Biochemist: The target is an Acyltransferase from Bacteria, and the binder is a 65-residue minibinder that serves as our first template.
Target sequence: MNKVKRLSLLFRGKSLRLWKFISNEHYRSVSYRYFRDCGVVFKGKPKYINYDVDFDLTEPNKIFVGENTVIAKGTVLLTHDFSIECGLVAIGETQPDYEMQFLKEIHIGRDSFIGARSFILPGTIIGNNCIIGSGSVVSGKVPDNSIYAGNPAKFIAHTDEWARRKLKEKEYVKGTCKVK
Starting binder: GRFYFFDEEILRELIEFSKKNSELSEKFRKQLEKVLEEGENVSREDVIELMSLAWELAEEMFYSN

Predicted complex (target, then binder):
């Protein structure tokens, strides 16, 4: 990537925090375009991605994010992992000239919520209408309509059933930001 | 007071890019001068306008190369 493109991304990235402070409406649009230009593959406009979310976008890695999905503050999405090399050293199975790594895509479906400070590991596939609890370490497959949480993340409940219980309890309130 | 819109090095590069003779570049420079003149009395609207112009200029830098 040439120097001018790199400067553009650096400027835009650093400005996101100010956008969030002064105009949430503008923030959602500019952050979407920024992350797309960084290489995140969107299947439609996300609802919200915090400016400090760390996408591991070193080629040839791909991260796919569905429409209307939220990725909360401090989340890290990893497409490569060299820890396997350490394991290979332990059993004497290293290769000359190269270190070995896990190198896998990440897929996140539509209408999903990734809780703050979560770690999404290489090869993770999160379905539609999923909720990942804050501080989770997620790997493998999270089926549609599932809530997962913890380290390692485990099934908690089905999203629709959980939501119906919360609807009966009605302990939630309107947020401060209007939608439409 | 301080203006924390941009890192000084990055802002300098954006300003150098804006010296190219274009309508967007001229709008950006004029708005930048206005905001700097207003100082701590700058309106929210004037800051949003400057940030919008700077963002557009940065996107032009990206897509034109």
């Amino acid at each position: 990537m040439n120097k001018v493109k790199r400067l553009s991304l650096l400027f835009r990235g650093k400005s996101l925090r100010l956008w969030k402070f002064i105009s949430n409406e503008h923030y959602r649009s500019v952050s979407y375009r920024y992350f797309r230009d960084c290489g995140v593959v969107f299947k439609g406009k996300p609802k919200y991605i915090n400016y400090d979310v760390d996408f591991d976008l070193t080629e040839p890695n791909k991260i796919f994010v569905g429409e209307n999905t939220v990725i909360a503050k401090g989340t890290v999405l990893l497409t490569h992992d060299f820890s396997i090399e350490c394991g290979l050293v332990a059993i004497g199975e290293t290769q000359p000239d190269y270190e070995m790594q896990f190198l896998k895509e990440i897929h996140i479906g539509r209408d999903s919520f990734i809780g703050a400070r979560s770690f999404i590991l290489p090869g993770t596939i999160i379905g539609n209408n999923c909720i990942i609890g804050s501080g989770s370490v997620v790997s493998g497959k999270v089926p549609d309509n599932s809530i997962y949480a913890g380290n390692p993340a485990k099934f908690i409940a089905h999203t629709d059933e959980w939501a119906r219980r919360k609807l009966k309890e009605k302990e939630y309130v309107k947020g401060t930001c209007k939608v439409k | 007071g301080r203006f924390y819109f941009f890192d000084e090095e990055i802002l300098r590069e954006l300003i150098e890019f804006s010296k190219k003779n274009s309508e967007l570049s001229e709008k950006f420079r004029k708005q930048l001068e206005k905001v700097l003149e207003e100082g701590e009395n700058v309106s929210r609207e004037d800051v949003i306008e400057l940030m919008s112009l700077a963002w557009e200029l940065a996107e032009e830098m990206f897509y034109s190369n």
All structures and outcomes here are computed, not measured: each effect comes from comparing how a structure prediction model rates the interfaces. Trial 1 changes four residues in the binder's helix 3: R44->K, M51->Q, S52->N and A58->V. What happens?

Structural biologist: Computed binding goes down sharply, so the template stays as it is. In the template, R44's side chain hydrogen-bonds to the backbone of target I22, and M51 sits among target L18, W19 and I22. S52 only grazes W19 and H26, while A58 lies against F11 and R12 and its backbone hydrogen-bonds to S8. The variant has no reliable predicted pose, so its new contacts can't be read. One likely problem is glutamine's polar side chain at 51, amid greasy neighbours, but the four replacements can't be separated.

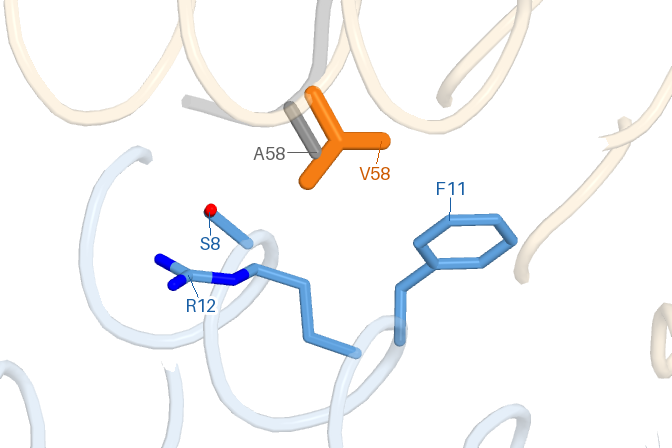
Close-up of A58->V, with the old side chain gray, the new one orange and target residues S8, F11 and R12 blue. Here and below, any dashes link polar atoms that lie close in one sampled model; the text counts only contacts that most of the models share.

Biochemist: Trial 2 pairs I10->L in helix 1 with W55->T in helix 3. How does that fare?

Structural biologist: Computed binding goes up, and both replacements enter the template. The binder's L10 touches the same target residues as I10 did: L10, F11 and K14. Position 55 changes more. The tryptophan covered R12, L16, W19, V30 and Y34; the threonine keeps only V30 and W19, the latter now through a hydrogen bond. Nearby, binder E59 gains contact with R33 and no longer sits close to the like-charged D37. Perhaps the smaller residue lets E59 settle better, though the pair was tested together.

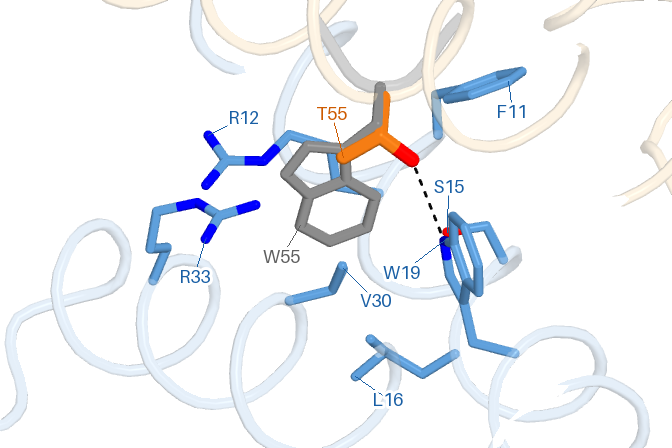
Close-up of W55->T beside target residues including R12, W19, V30 and R33.

Biochemist: Trial 3 has R2->Y and F5->M in the N-terminal loop, F17->E in helix 1, and S64->D near the end of helix 3. Does the template change?

Structural biologist: It does, with all four carried forward: computed binding goes up again. R2 had no steady partner, whereas Y2 rests on target F21 and I22. M5 keeps F5's contact with L18 and adds F21. F17 was also idle; E17 touches L7 and forms a salt bridge with K3, a sensible match of opposite charges. D64, like S64, touches nothing steadily. Binder L11 and M51 now reach F11, although R44 keeps only its hydrogen bond to I22. No single replacement can claim the gain.

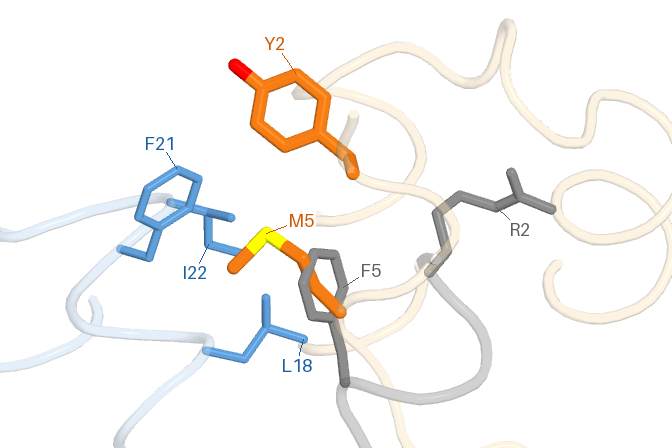
R2->Y and F5->M near target residues L18, F21 and I22, with the old binder laid onto the new pose.

Biochemist: Trial 4 combines F6->L in the loop, E37->K in helix 2 and M61->L in helix 3. What is the effect?

Structural biologist: Up goes computed binding, and the three replacements join the template. The contacts hardly explain why. L6 grazes target L18 just as F6 did, position 37 has no steady target contact before or after, and L61 keeps M61's hold on V4. Elsewhere, the binder's L10 regains contact with the target's L10. The benefit may lie partly within the binder itself, but that is a guess.

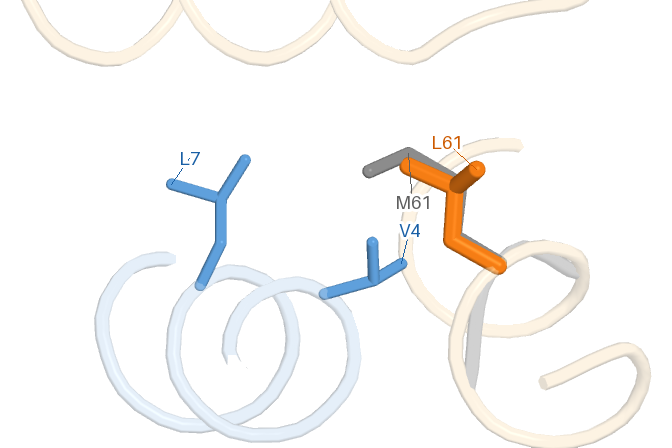
Close-up of M61->L with target residues V4 and L7.

Biochemist: Trial 5 returns to helix 1 with L10->Y and E13->K, and adds R44->Q in helix 3. Where does it land?

Structural biologist: Computed binding goes down, so none of these is kept. Y10 touches target L7, L10 and K14 but gives up F11, which the leucine had covered. K13 still lies on L7, and Q44 preserves the side-chain hydrogen bond to I22's backbone. Binder L14 loses L7, and M51 loses S15. Losing the greasy contact with F11 is a plausible cost, but the positive charge at 13 may contribute too.

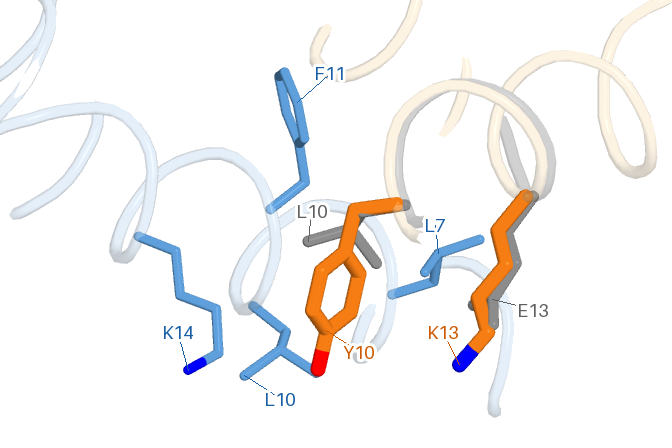
Close-up of L10->Y and E13->K near target residues L7, L10, F11 and K14.

Biochemist: Trial 6 keeps to helix 3: R44->Q again, with V47->N, I48->K and F62->Y. And the result?

Structural biologist: A large loss; computed binding goes down and the template stands. V47 brushes target L18 and I22, I48 rests on I22, and F62 nestles among K5, S8, L9 and D37. With the replacements, the binder can't be placed reliably. Swapping greasy side chains for polar N47 and charged K48 beside I22 is a likely fault, since Q44 could still make its hydrogen bond in the previous trial.

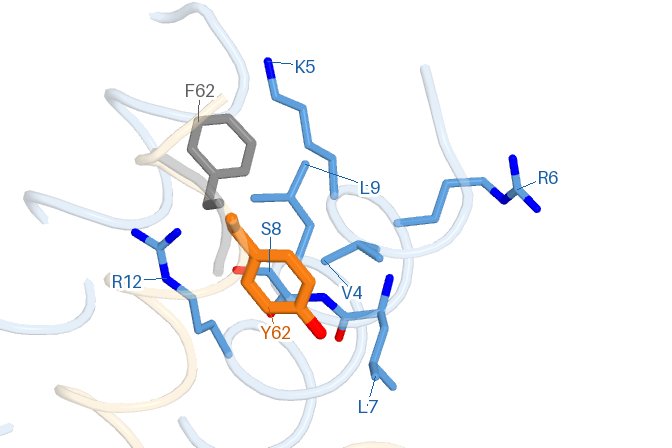
F62->Y laid onto the earlier design's pose, near target residues including K5, S8 and L9.

Biochemist: Trial 7 is E13->D in helix 1 plus T55->P in helix 3. What do the predictions give?

Structural biologist: Computed binding goes down by a wide margin, and the template is unchanged. D13, one carbon shorter than glutamate, only skims target L7. P55 loses the hydrogen bond to W19 and the contact with V30, touching S8 instead. The whole pose shifts: binder D7 gains a salt bridge with K14, but A58 loses both F11 and its backbone hydrogen bond to S8. Proline tends to disrupt helices, which probably matters here.

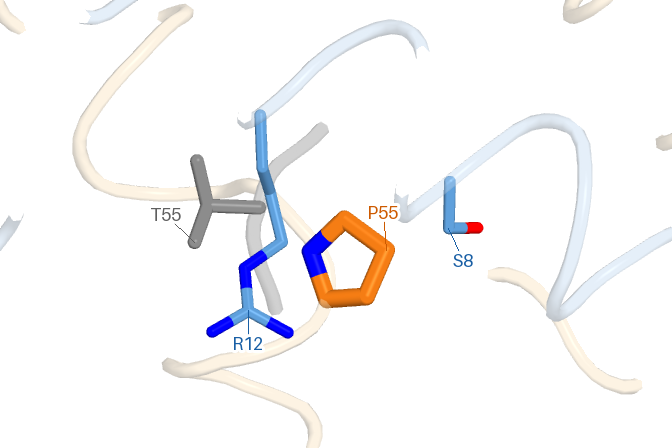
T55->P near target residues S8 and R12, with the old binder laid onto the new pose.

Biochemist: Trial 8 takes Y2->E in the loop, L11->A in helix 1 and R44->K in helix 3. Better or worse?

Structural biologist: Far worse: computed binding goes down, and nothing carries over. E2 barely meets target F21 and loses I22, while A11 has only a faint touch on F11. K44 keeps the hydrogen bond to I22's backbone. M5 also loses L18 and F21, and M51 loses F11. A new salt bridge between binder D7 and K14 doesn't compensate. The shared theme seems to be lost greasy contact, at both 2 and 11.

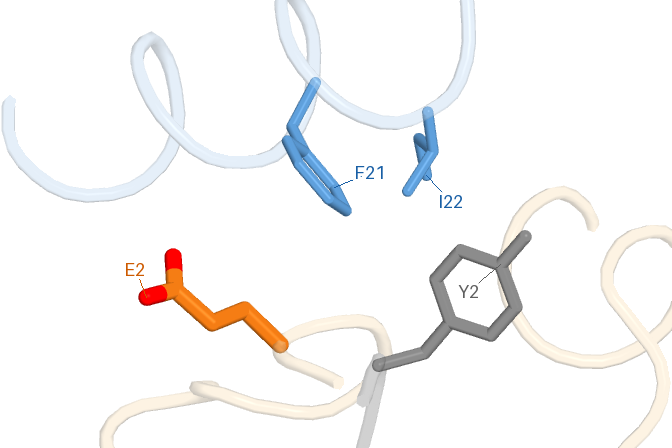
Close-up of Y2->E beside target residues F21 and I22.

Biochemist: Trial 9 tests I48->E and A58->P, both in helix 3. How does the template compare?

Structural biologist: The template stays well ahead, as computed binding goes down heavily. I48 had rested on target I22; A58 had held F11 and R12, with its backbone bonded to S8. No dependable pose emerges for the variant. Proline within the helix is a probable cause, and a charged glutamate facing I22 may add to it.

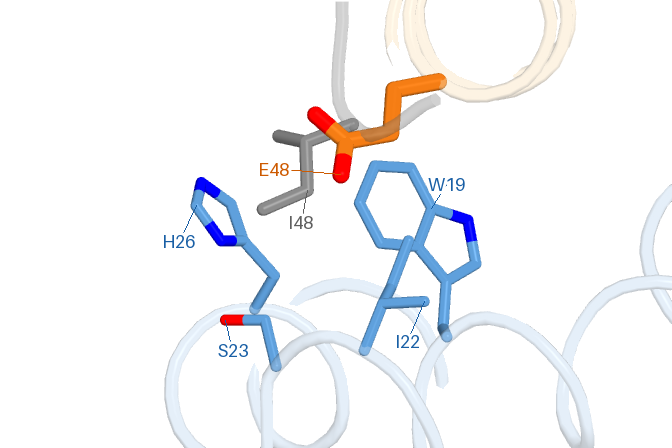
Close-up of I48->E near target residues W19, I22, S23 and H26.

Biochemist: Trial 10 alters helix 1 at three places, L10->M, L11->Y and E17->R, and helix 3 at one, L61->I. What follows?

Structural biologist: Computed binding goes down a long way, leaving the template alone. M10 keeps target F11 and gains K14 but loses the target's L10. Y11 still covers F11, R17 still lies on L7, and I61 has only a weak touch on V4 and S8. R44 and V47 gain I22, yet L14 loses L7 and M51 loses F11. Replacing E17's negative charge with a positive one near K3 probably hurts, though three other changes came with it.

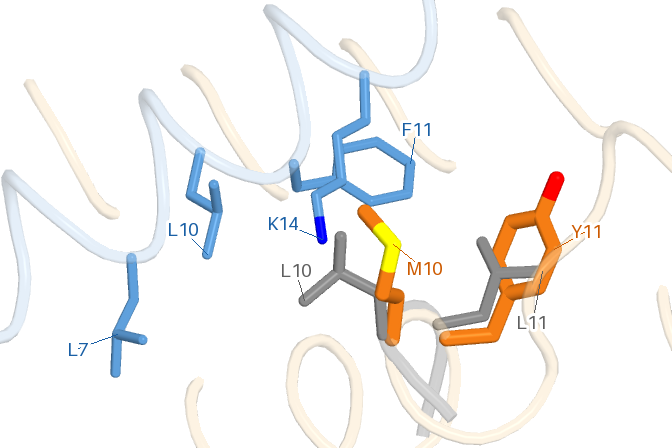
Close-up of L10->M and L11->Y near target residues L7, L10, F11 and K14.

Biochemist: Trial 11 is narrower, with only helix 1 changed: L11->Y and E17->L. Does that alter the picture?

Structural biologist: No, computed binding still goes down strongly, and the template holds. Y11 stays on target F11 and L17 on L7, so the direct contacts look intact. The damage shows nearby: L14 loses L7, and M51 loses F11 and S15. Tyrosine's extra bulk at 11 may fit poorly, but the loss of E17's charge is just as open a suspect.

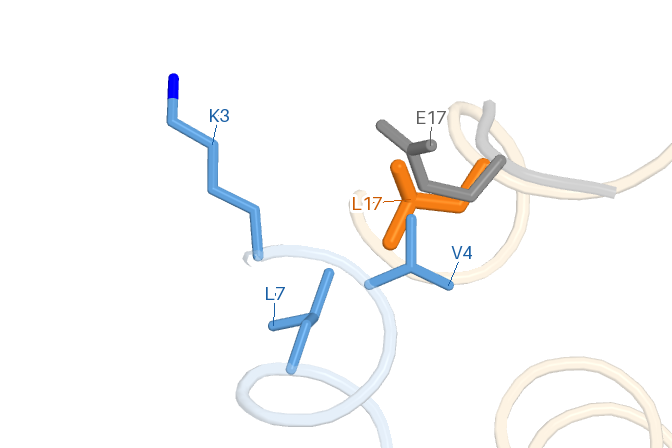
Close-up of E17->L near target residues K3, V4 and L7.

Biochemist: Trial 12 joins Y2->R in the loop to F62->Y in helix 3. What is the outcome?

Structural biologist: Another large drop in computed binding, which goes down without changing the template. Y62 keeps every contact of F62, with target K5, S8, L9 and D37, and adds a hydrogen bond to D37's backbone. R2, however, loses F21 and I22 and merely grazes L18. Trading an aromatic ring for a charged side chain there is the likelier fault, although the pair isn't separated.

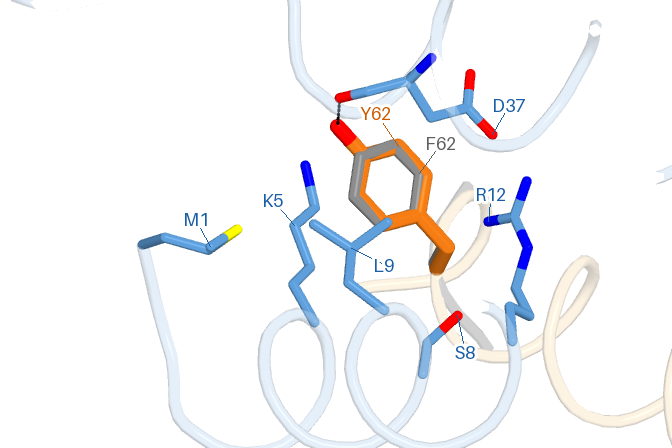
Close-up of F62->Y near target residues including K5, S8, L9 and D37.

Biochemist: Trial 13 spreads out: E13->F in helix 1, A58->H and E59->Q in helix 3, and N65->H at the C-terminal end. How does it do?

Structural biologist: Computed binding goes down steeply, and the template remains. E13 had touched target L7, and A58 had its usual hold on S8, F11 and R12. E59 formed salt bridges with R12 and R33, while N65 lay on V4 with a backbone hydrogen bond to N2. The variant's pose is too uncertain to read. Neutral Q59 can't form those salt bridges, a likely part of the loss.

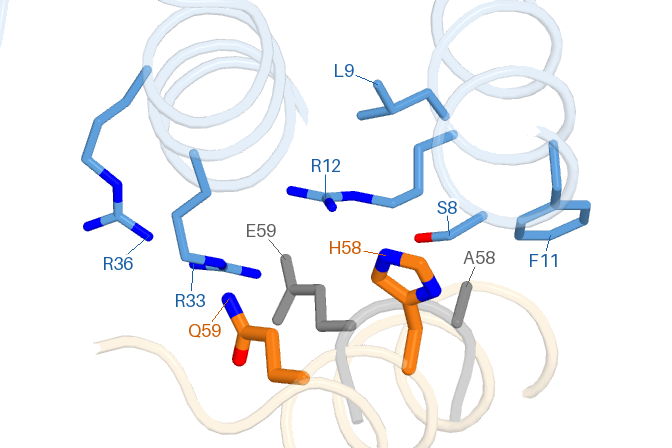
A58->H and E59->Q laid onto the earlier design's pose, near target residues including S8, F11, R12 and R33.

Biochemist: Trial 14 stays in helix 3 with R44->F, M51->V and A58->H. Any change to the template?

Structural biologist: None; computed binding goes down severely. M51 had spanned target F11, S15, L18 and W19, and A58 sat by F11 and R12. No trustworthy pose replaces them. Phenylalanine's side chain can't hydrogen-bond to I22's backbone as R44's did, which may contribute, but the blame can't be divided.

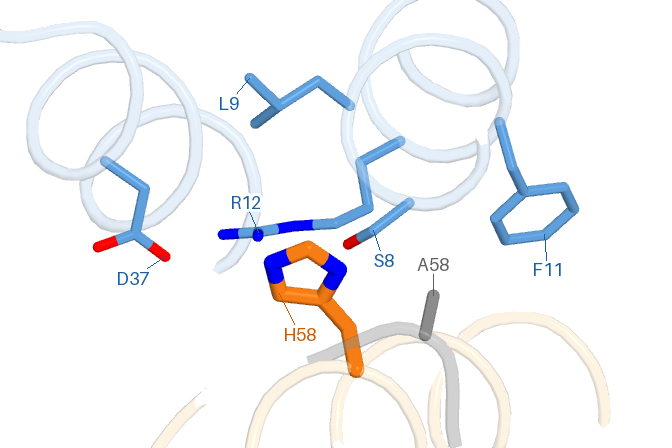
A58->H laid onto the earlier design's pose, near target residues including S8, F11 and R12.

Biochemist: Trial 15 puts M5->R in the loop and S52->W in helix 3. Which way does it go?

Structural biologist: Neither: computed binding stays about level, and the template is retained. R5 keeps target L18 and F21 but loses R17, a residue of like charge. W52 turns a faint touch on W19 and H26 into firm contact. One change may offset the other, but the pair can't show that.

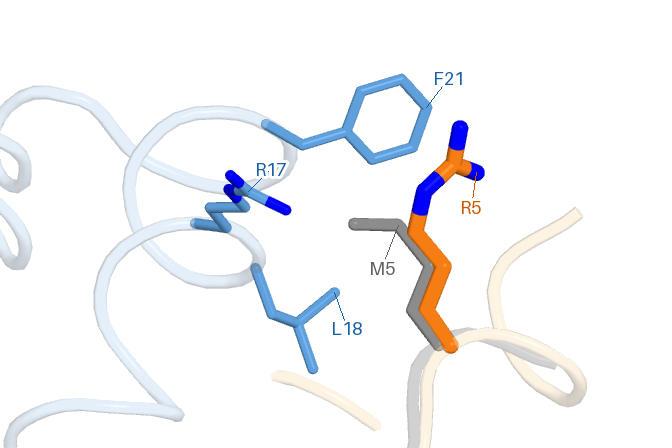
Close-up of M5->R near target residues R17, L18 and F21.

Biochemist: Trial 16 makes L10->Q and E13->R in helix 1, then I48->Q and E59->R in helix 3. What becomes of binding?

Structural biologist: Computed binding goes down drastically, so the template survives. The binder's L10 had covered target L10 and F11, E13 had touched L7, I48 had met I22, and E59 had bridged R12 and R33. The new arrangement can't be predicted with confidence. R59 would face two arginines with the same charge, a likely source of repulsion.

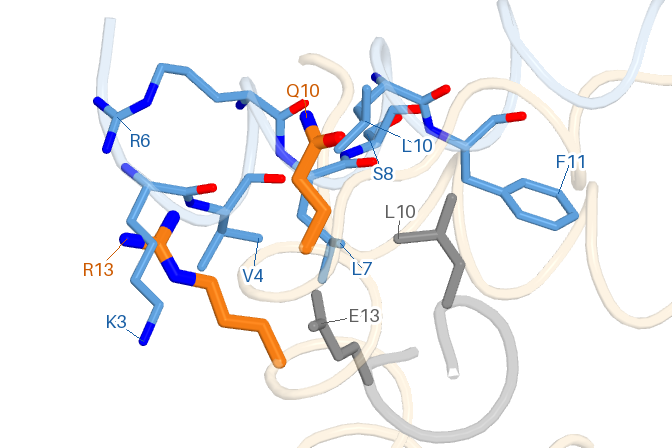
L10->Q and E13->R laid onto the earlier design's pose, near target residues including L7, L10 and F11.

Biochemist: Trial 17 has Y2->I in the loop, E17->Y in helix 1 and T55->W in helix 3. Does it improve matters?

Structural biologist: It doesn't; computed binding goes down, and the template keeps its place. Yet contacts are plentiful. I2 still covers target F21 and I22, Y17 hydrogen-bonds to K3 and touches V4 and L7, and W55 again spans R12, L16, W19, V30 and Y34. But E59 is once more close to like-charged D37, as it was with the original W55. That may be one cost of the large side chain.

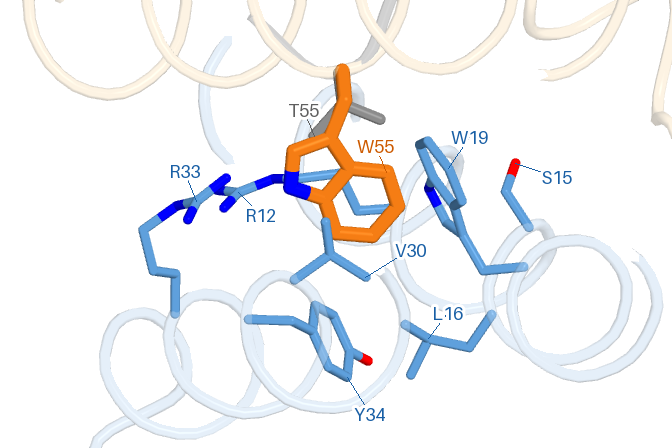
Close-up of T55->W near target residues including R12, W19, V30 and Y34.

Biochemist: Trial 18 changes two helix 3 positions, M51->V and A58->E. What do we learn?

Structural biologist: Computed binding goes down greatly, and the template is not replaced. M51's reach across target F11, S15, L18 and W19 and A58's close fit by F11 and R12 are both put at risk, and no reliable pose shows what follows. A larger, charged side chain at 58 beside F11 is a reasonable suspect, but so is the shorter valine at 51.

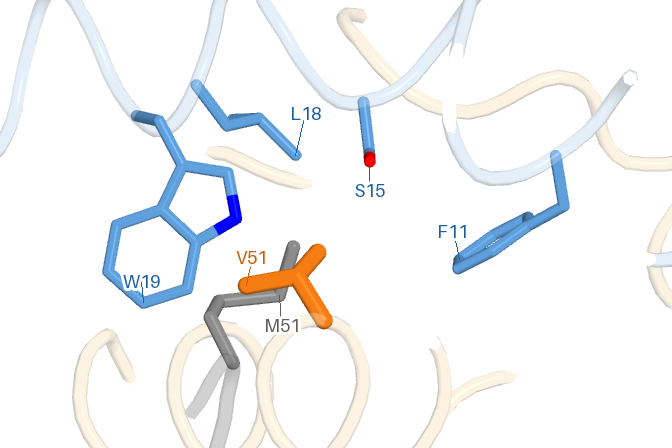
Close-up of M51->V near target residues F11, S15, L18 and W19.

Biochemist: Which design is best overall, then?

Structural biologist: The template set in trial 4, predicted to bind far better than the start. It carries R2->Y, F5->M, F6->L, I10->L, F17->E, E37->K, W55->T, M61->L and S64->D.
Final binder: GYFYMLDEELLRELIEESKKNSELSEKFRKQLEKVLKEGENVSREDVIELMSLATELAEELFYDN

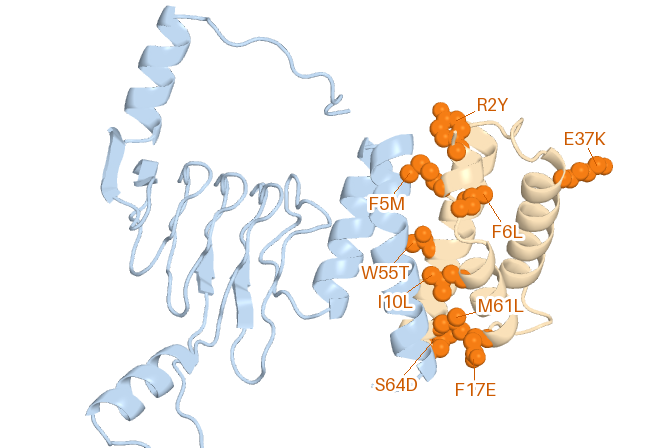
The whole final complex, target pale blue and binder pale orange, with side chains that differ from the start as orange spheres.

Biochemist: So what does this target want from a binder?

Structural biologist: The predictions favor greasy side chains along the target's F11, L18 and I22: leucine at 10 and 11, isoleucine at 48 and methionine at 51. Position 2 favors a greasy contact with F21 and I22; both charged versions came with large losses. Position 58 favors small alanine, as valine, histidine, glutamate and proline all appeared in much weaker designs, though always with other changes. Glutamate suits 59, facing R12 and R33, and probably 17, near K3. At 44, a side chain that hydrogen-bonds to I22's backbone is favored; lysine and glutamine can do it too. Threonine looks better than tryptophan at 55, even with fewer contacts. At the C-terminal end, F62, Y63 and N65 hold K5, S8, L9, D37, R36, N2 and V4, and tyrosine at 62 remains unresolved. What to avoid is proline within helix 3, polar or charged residues against the greasy patch, and positive charge facing the target's arginines. Most of these replacements were tested in groups, so each lesson is a lead to test singly.